Engineer: The target is an ABC transporter from Paenibacillus: MMNDPVLEVSGLTKLFRSGRGIQEMNLTVGEGEIYGLFGPNGAGKTTLLKLVTGLIPAAGGQVRWFGHSLEDEYEEAMKRVGCVLEAGSTYGYLTAREQLEQVRRHYPGLAAARMDEVLELTGLRPYAGEKTRGFSLGMKQRLALAAALLPRPAFVLLDEPTNGLDIEGILEIRRVIRQLAAEEGVTFLISSHLIGEMEQVCSRAGVLLGGRLVLEGTVPDLLREYGSLEAMYLAAAGRPLREGA

The starting binder is: MEEIVLTVKAEDLLSLYDLARKTARDIEKDLNLELFDVAEEKGLDKTYSFIFDFARPNGEEVRVRLNITD

Predicted starting complex, target first:
Amino acid sequence: MMNDPVLEVSGLTKLFRSGRGIQEMNLTVGEGEIYGLFGPNGAGKTTLLKLVTGLIPAAGGQVRWFGHSLEDEYEEAMKRVGCVLEAGSTYGYLTAREQLEQVRRHYPGLAAARMDEVLELTGLRPYAGEKTRGFSLGMKQRLALAAALLPRPAFVLLDEPTNGLDIEGILEIRRVIRQLAAEEGVTFLISSHLIGEMEQVCSRAGVLLGGRLVLEGTVPDLLREYGSLEAMYLAAAGRPLREGA
Amino acid sequence: MEEIVLTVKAEDLLSLYDLARKTARDIEKDLNLELFDVAEEKGLDKTYSFIFDFARPNGEEVRVRLNITD
């Protein structure tokens, strides 16, 4: 585990007219970590991911990627970051390889052989010539990840990567995440409301409630203290046991 | 439901994201809208798209589709 953070979020704030959003967020993700950001739908997980990539402007605070200010040095900050913020739309008549080619051409000089590499990394190589209309949601999710991997990012953001997947899809995406972290050195920030499904892959975890990060730690420490990440989540939800939750 | 389609050119990833965020900020400023959601689509035929959802001051929603080509 590296000592230097690759993502630093300080005082990050964005409140929408609804009253939802992100409030005074402080978050650090270190090189090589698989950080699981957990919380119920509507807690601000997707908003946080869109704020740290600059897609939604923050009202306050700072974001640094690899030491570079997101606001002042956007290109330097983001050039090593890949994102899967929604399961990708596909044109059903394109093959997986054709879909990747549409993305690859936005990276001048990126070799066509890289498309086969990312297909292999995501377990899609046998399906490279198949039209994506036949892909399960899990295969479409892995194809979106393959596209994000084309420029060899050091950091990948994943928004709800297991949501809606059947058991086979969940097992495959977790395998791919573990392999990318272990063999390619990719750092991850992963949002999920499905704590149990992500417990097995995360090295650190945090709980987002009401737009605030209310608890975090390394998974080994959290398991030691709470017994499970589910128990950690219940404790962090702010309901003391004797209050009759 | 109002949808506006724009098409612009960009050649690399950094330009895509930077263009998308600058475009959204220009729209907020110039049209007095508040961005409340953004989604991306990796599309067909040299198209990389961002879908922005904005709110007018009266609460009406405006969707802008930004298509980006090389």

Analyst: All structures and binding effects here are inferred by computation, not measured.

Engineer: Binder R21 rests against target G54 and Y74, while binder E34 grazes target K14, F16 and R17. Would R21N with E34V hold the target more firmly?

Analyst: No, less firmly, by prediction. No reliable pose emerges, and neither substitution can be blamed alone.

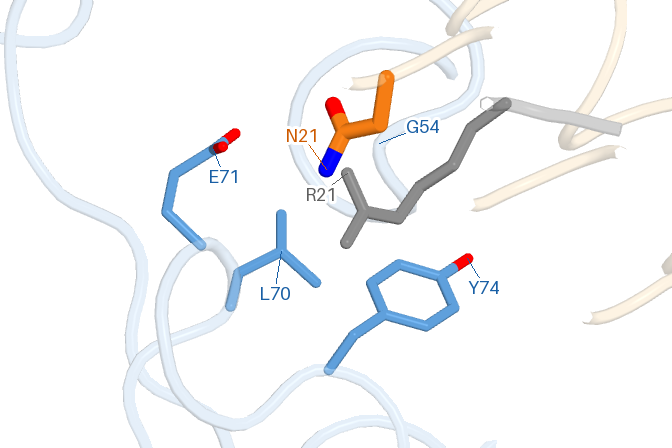
R21N is overlaid on the baseline pose near target G54, L70, E71 and Y74, with the old side chain gray, the new orange and target residues blue. Only one of the repeated predictions is pictured each time, with dashes for its possible hydrogen bonds; the text goes by what most predictions agree on, which may be fewer bonds.

Engineer: Binder E28 brushes target P57, and binder D70 forms a salt bridge with target R105. What happens to affinity with E28G and D70Y?

Analyst: Predicted affinity falls, and the binder's placement is uncertain. Tyrosine cannot keep that salt bridge, and glycine may destabilize the binder's helix.

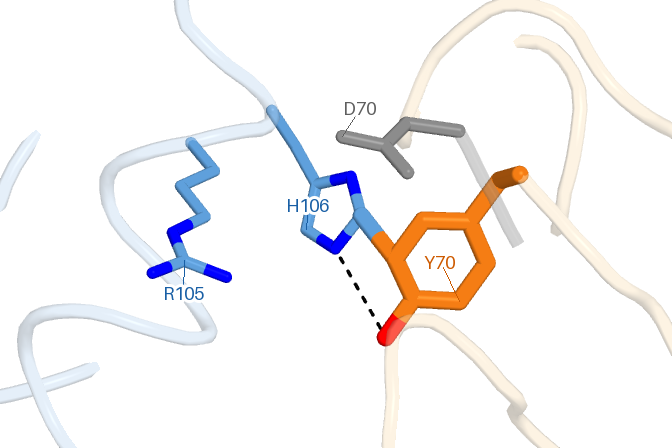
D70Y is shown with target R105 and H106.

Engineer: Binder D12 shares a backbone-to-backbone hydrogen bond with target H106. Is D12L, paired with E34R near target R17, tighter or looser?

Analyst: Looser in the model, with no dependable geometry. The new arginine might repel target R17, though the leucine could also matter.

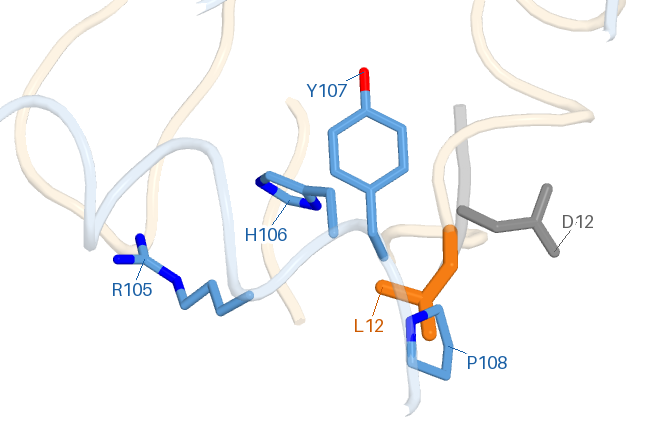
D12L is overlaid on the baseline pose near target R105, H106, Y107 and P108.

Engineer: Binder Y17 contacts target L55, Y74 and C83. Binder V38 lies against target K50, L55 and I56, with a backbone hydrogen bond to that lysine. Do Y17I and V38W make the binder stick better?

Analyst: No, computed binding worsens. The new contacts are unresolved, but isoleucine may underfill one site while tryptophan crowds the other.

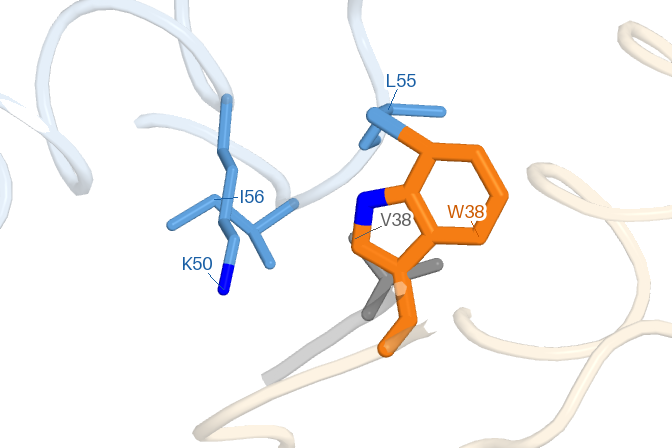
V38W is shown with target K50, L55 and I56.

Engineer: Binder loop residue K46 has a backbone hydrogen bond to target Q102. How does K46G rank when combined with R21N, beside target Y74?

Analyst: Below the baseline in predicted binding, without a settled pose. Asparagine may lack arginine's reach, and glycine could slacken the loop.

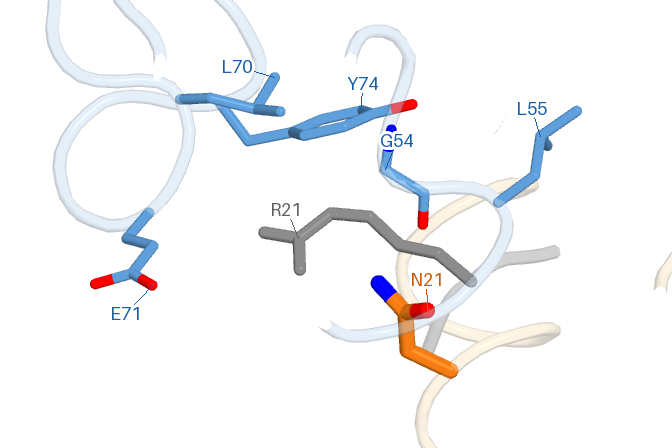
R21N is shown with target G54, L55, L70, E71 and Y74.

Engineer: Binder L13 touches target Y107 and bonds backbone to backbone with target H106. Is L13N, with E34I near target F16, an improvement?

Analyst: No, a predicted regression. The complex is too uncertain to interpret, although losing a hydrophobic helix residue or the acid at 34 could contribute.

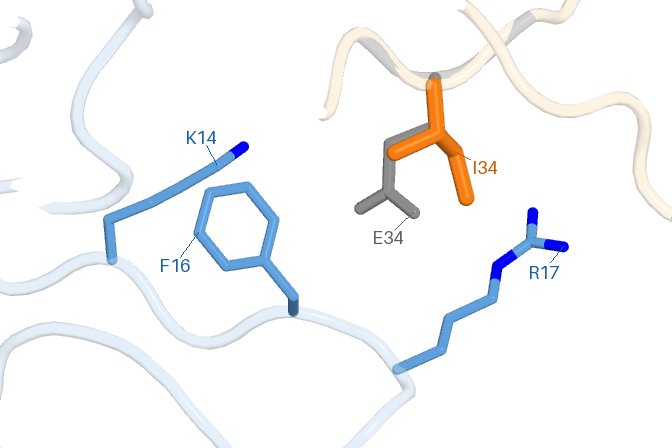
E34I is overlaid on the baseline pose near target K14, F16 and R17.

Engineer: Binder E11 skims target R105 through P108, and binder K46 bonds to target Q102. Would E11N with K46L give a firmer hold?

Analyst: No, a weaker one is expected. With no trustworthy pose, the contacts offer no explanation.

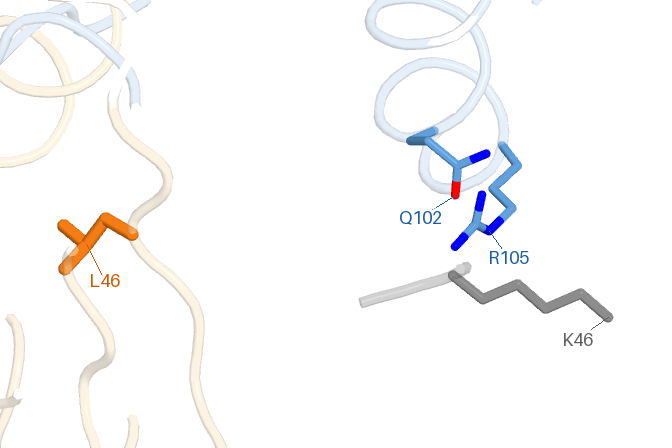
K46L is overlaid on the baseline pose near target Q102 and R105.

Engineer: Binder R21 leans on target G54 and Y74, while binder Y48 hardly reaches target H106. What do R21P and Y48W do to affinity?

Analyst: Modelled affinity falls, and no clear arrangement emerges. Proline probably disturbs the helix, but tryptophan's share is unknown.

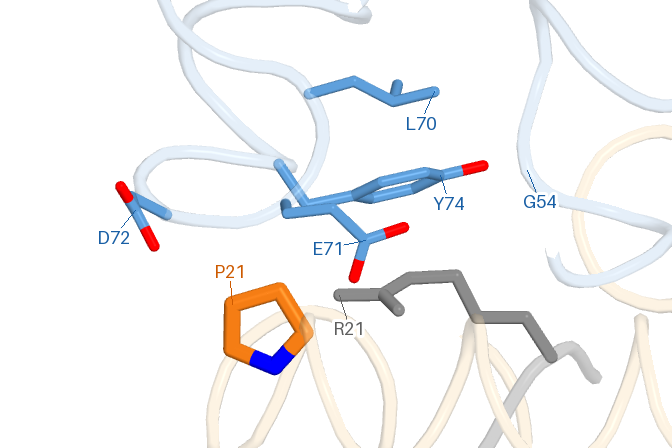
R21P is overlaid on the baseline pose near target G54, E71 and Y74.

Engineer: Binder A10, in a loop, makes only glancing contact with target H106. Is A10D tighter or looser?

Analyst: Tighter by prediction, so it becomes the baseline. The aspartate forms a salt bridge with target R105 and a hydrogen bond with target H106. These apparently outweigh the loss of binder L13's contact with target Y107.

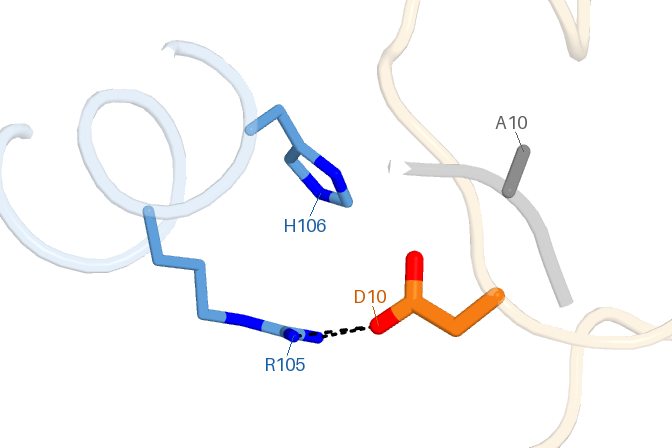
A10D is shown with target R105 and H106.

Engineer: Binder E34 now lies against target F16 and R17, forming a salt bridge with that arginine and a hydrogen bond to its backbone. Binder E28 grazes target K14 and P57. Do E28L and E34K help binding?

Analyst: No, predicted binding is far worse, with no reliable placement. Lysine likely turns attraction to target R17 into repulsion, though the leucine's effect is not separated.

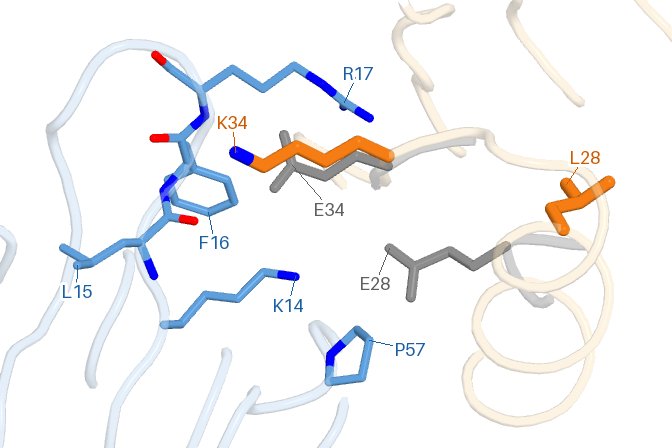
E34K and E28L are overlaid on the baseline pose near target K14, F16, R17 and P57.

Engineer: How does E34F alone rank, replacing the same partner of target F16 and R17?

Analyst: Far below the baseline in computed binding. Its pose is uncertain, but this single substitution suggests that an aromatic ring cannot replace the glutamate's polar interactions.

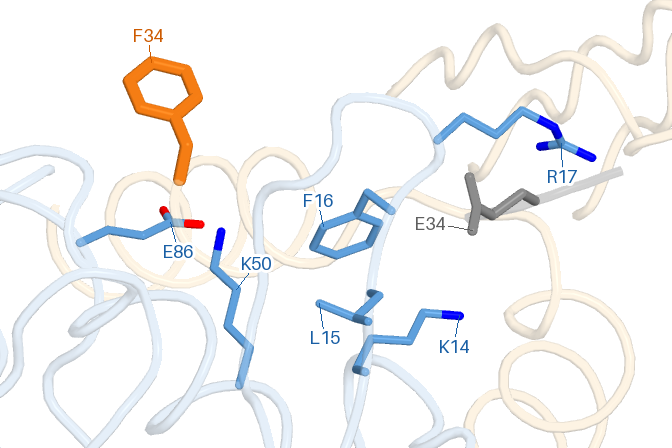
E34F is overlaid on the baseline pose near target K14, F16 and R17.

Engineer: Binder L14 contacts target E75, M78 and K79, and binder R21 now also has a salt bridge to target E71. Is L14E with R21N an improvement?

Analyst: No, a large predicted regression, leaving the contacts undefined. Asparagine gives up the charge pairing, while glutamate may be repelled by target E75.

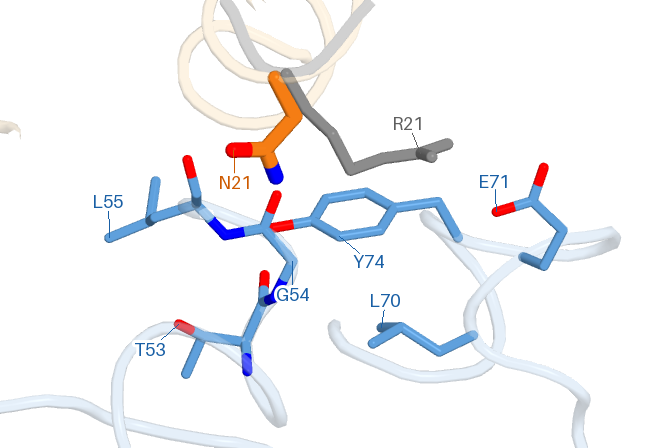
R21N is overlaid on the baseline pose near target G54, E71 and Y74.

Engineer: Binder D37 forms a salt bridge with target K50. Would D37W, together with L14V beside target E75, M78 and K79, hold more firmly?

Analyst: Yes, more firmly in the model, and both join the baseline. The valine keeps contact with target M78, and the tryptophan lies against target T46 and K50. Binder Y17 gains packing with target T53, C83 and L85, while binder L13 loses its packing against target H106. Broader nonpolar contact may repay the lost salt bridge, but neither substitution earns the credit alone.

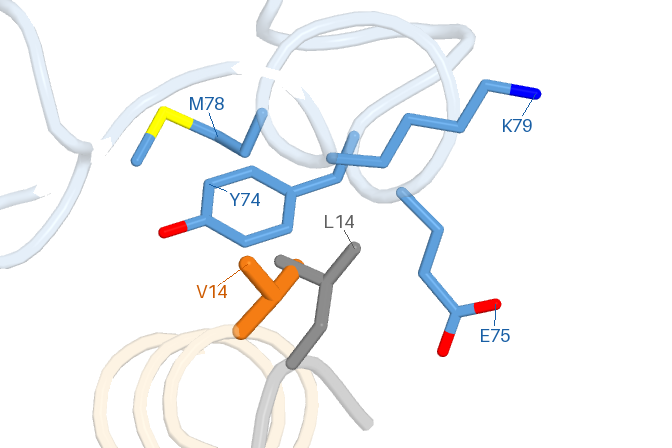
L14V is shown with target Y74, E75, M78 and K79.

Engineer: Binder E11 brushes target H106. Binder E40 touches target E86 and makes a backbone hydrogen bond to it, despite their like charges. What happens with E11P and E40R?

Analyst: Predicted affinity falls sharply, with no credible pose, even though arginine offers a complementary charge. Proline might distort the loop, or arginine might unsettle the strand.

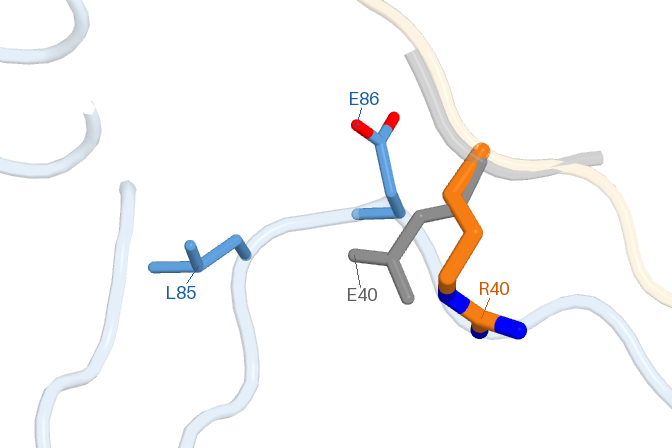
E40R is overlaid on the baseline pose near target L85 and E86.

Engineer: Binder D18 rests on target Y74, near the like charge of target E75. Binder K46 now contacts target L94 and Q102. Is D18N with K46R tighter or looser?

Analyst: Tighter, as computed, and both are carried forward. The asparagine touches target Y74 and E75, hydrogen bonding to the latter. The arginine lies along target Y93 and L94, with a backbone hydrogen bond to that tyrosine. Binder E34 also gains packing with target R17. Relieved repulsion and a better seated loop could both contribute.

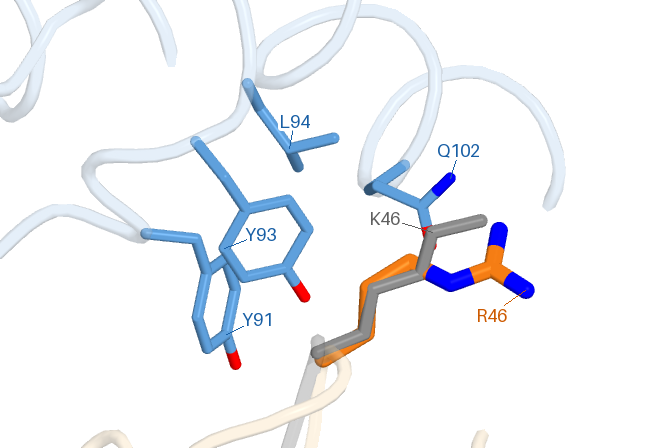
K46R is shown with target Y91, Y93, L94 and Q102.

Engineer: Binder Y17 nestles among target T53, L55, Y74, C83 and L85, while binder E28 skims target P57. Do Y17P and E28R make it stick better?

Analyst: No, expected binding is much worse. No pose can be trusted, but proline removes the ring and probably disrupts the helix; arginine's role is unclear.

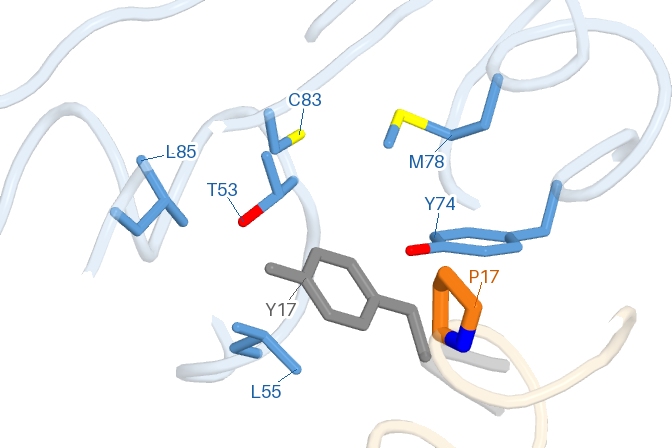
Y17P is overlaid on the baseline pose near target T53, L55, Y74, C83 and L85.

Engineer: Binder T47 has a backbone hydrogen bond to target Y91. How does T47F rank when paired with Y17F in that same pocket?

Analyst: Below the baseline, by prediction. Binder F17 retains only target L55 and Y74, and binder F47 scarcely meets target Y91. Binder D10 loses its links to target R105 and H106. Binder L13, S15 and E34 gain contacts with target Y107, E75 and F16 respectively, apparently too little compensation. The tyrosine hydroxyl may help seat the ring, but this pair cannot establish that.

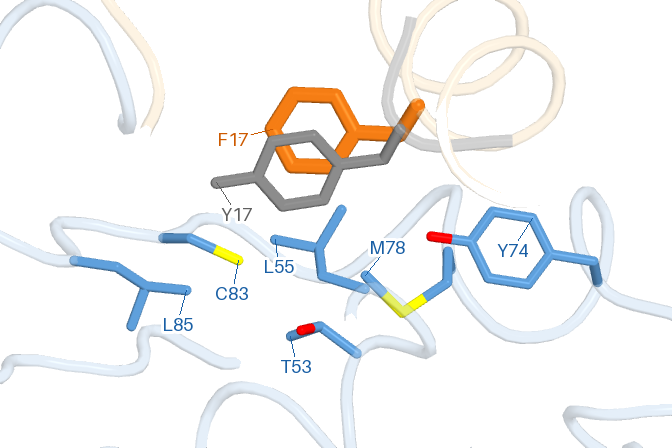
Y17F is shown with target T53, L55, Y74, M78, C83 and L85.

Engineer: Binder E11 still grazes target H106, and binder E40 bonds to target E86. Is E11L with E40N an improvement?

Analyst: No, a large computed regression. Both new residues only brush those partners, and the backbone bond is gone. Binder D10 again loses target R105 and H106. These losses seem to outweigh new contacts from binder L13, S15 and K42 to target Y107, E75 and Y91 respectively.

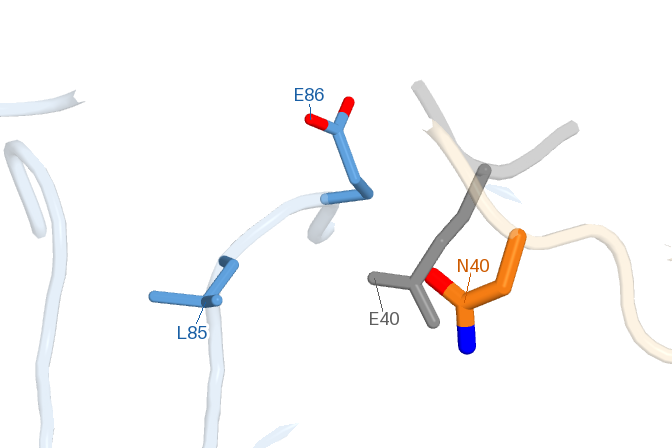
E40N is shown with target L85 and E86.

Engineer: Which design ranks highest overall?

Analyst: The one carrying A10D, L14V, D18N, D37W and K46R, predicted to bind far better than the start: MEEIVLTVKDEDLVSLYNLARKTARDIEKDLNLELFWVAEEKGLDRTYSFIFDFARPNGEEVRVRLNITD

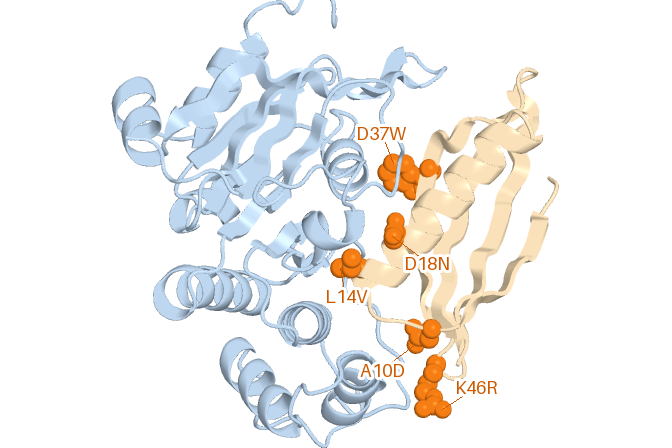
The whole final complex shows the target in pale blue and the binder in pale orange, with side chains that differ from the start as orange spheres.

Engineer: What does this target want from a binder?

Analyst: The predictions most directly favor acids at binder positions 10 and 34, facing target R105 and R17 respectively. Binder D70 also pairs with target R105.

Evidence elsewhere comes from paired substitutions and modelled contacts. On the binder's helix, it favors compact V14 against target M78, Y17 in the largely nonpolar pocket around target L55, neutral N18 beside target E75, and positive R21 and R25 near target E71. Beyond the helix, it favors bulky binder W37 and small V38 around target K50, and long binder R46 against target Y93 and L94. Binder V38, E40 and T47 supply backbone hydrogen bonds worth preserving.

The predictions argue against prolines in the helix, shortening binder R21, and acids facing target E75. Yet a nearby like charge is not reason enough to substitute: both designs replacing binder E40, each also changing E11, are predicted to bind far worse.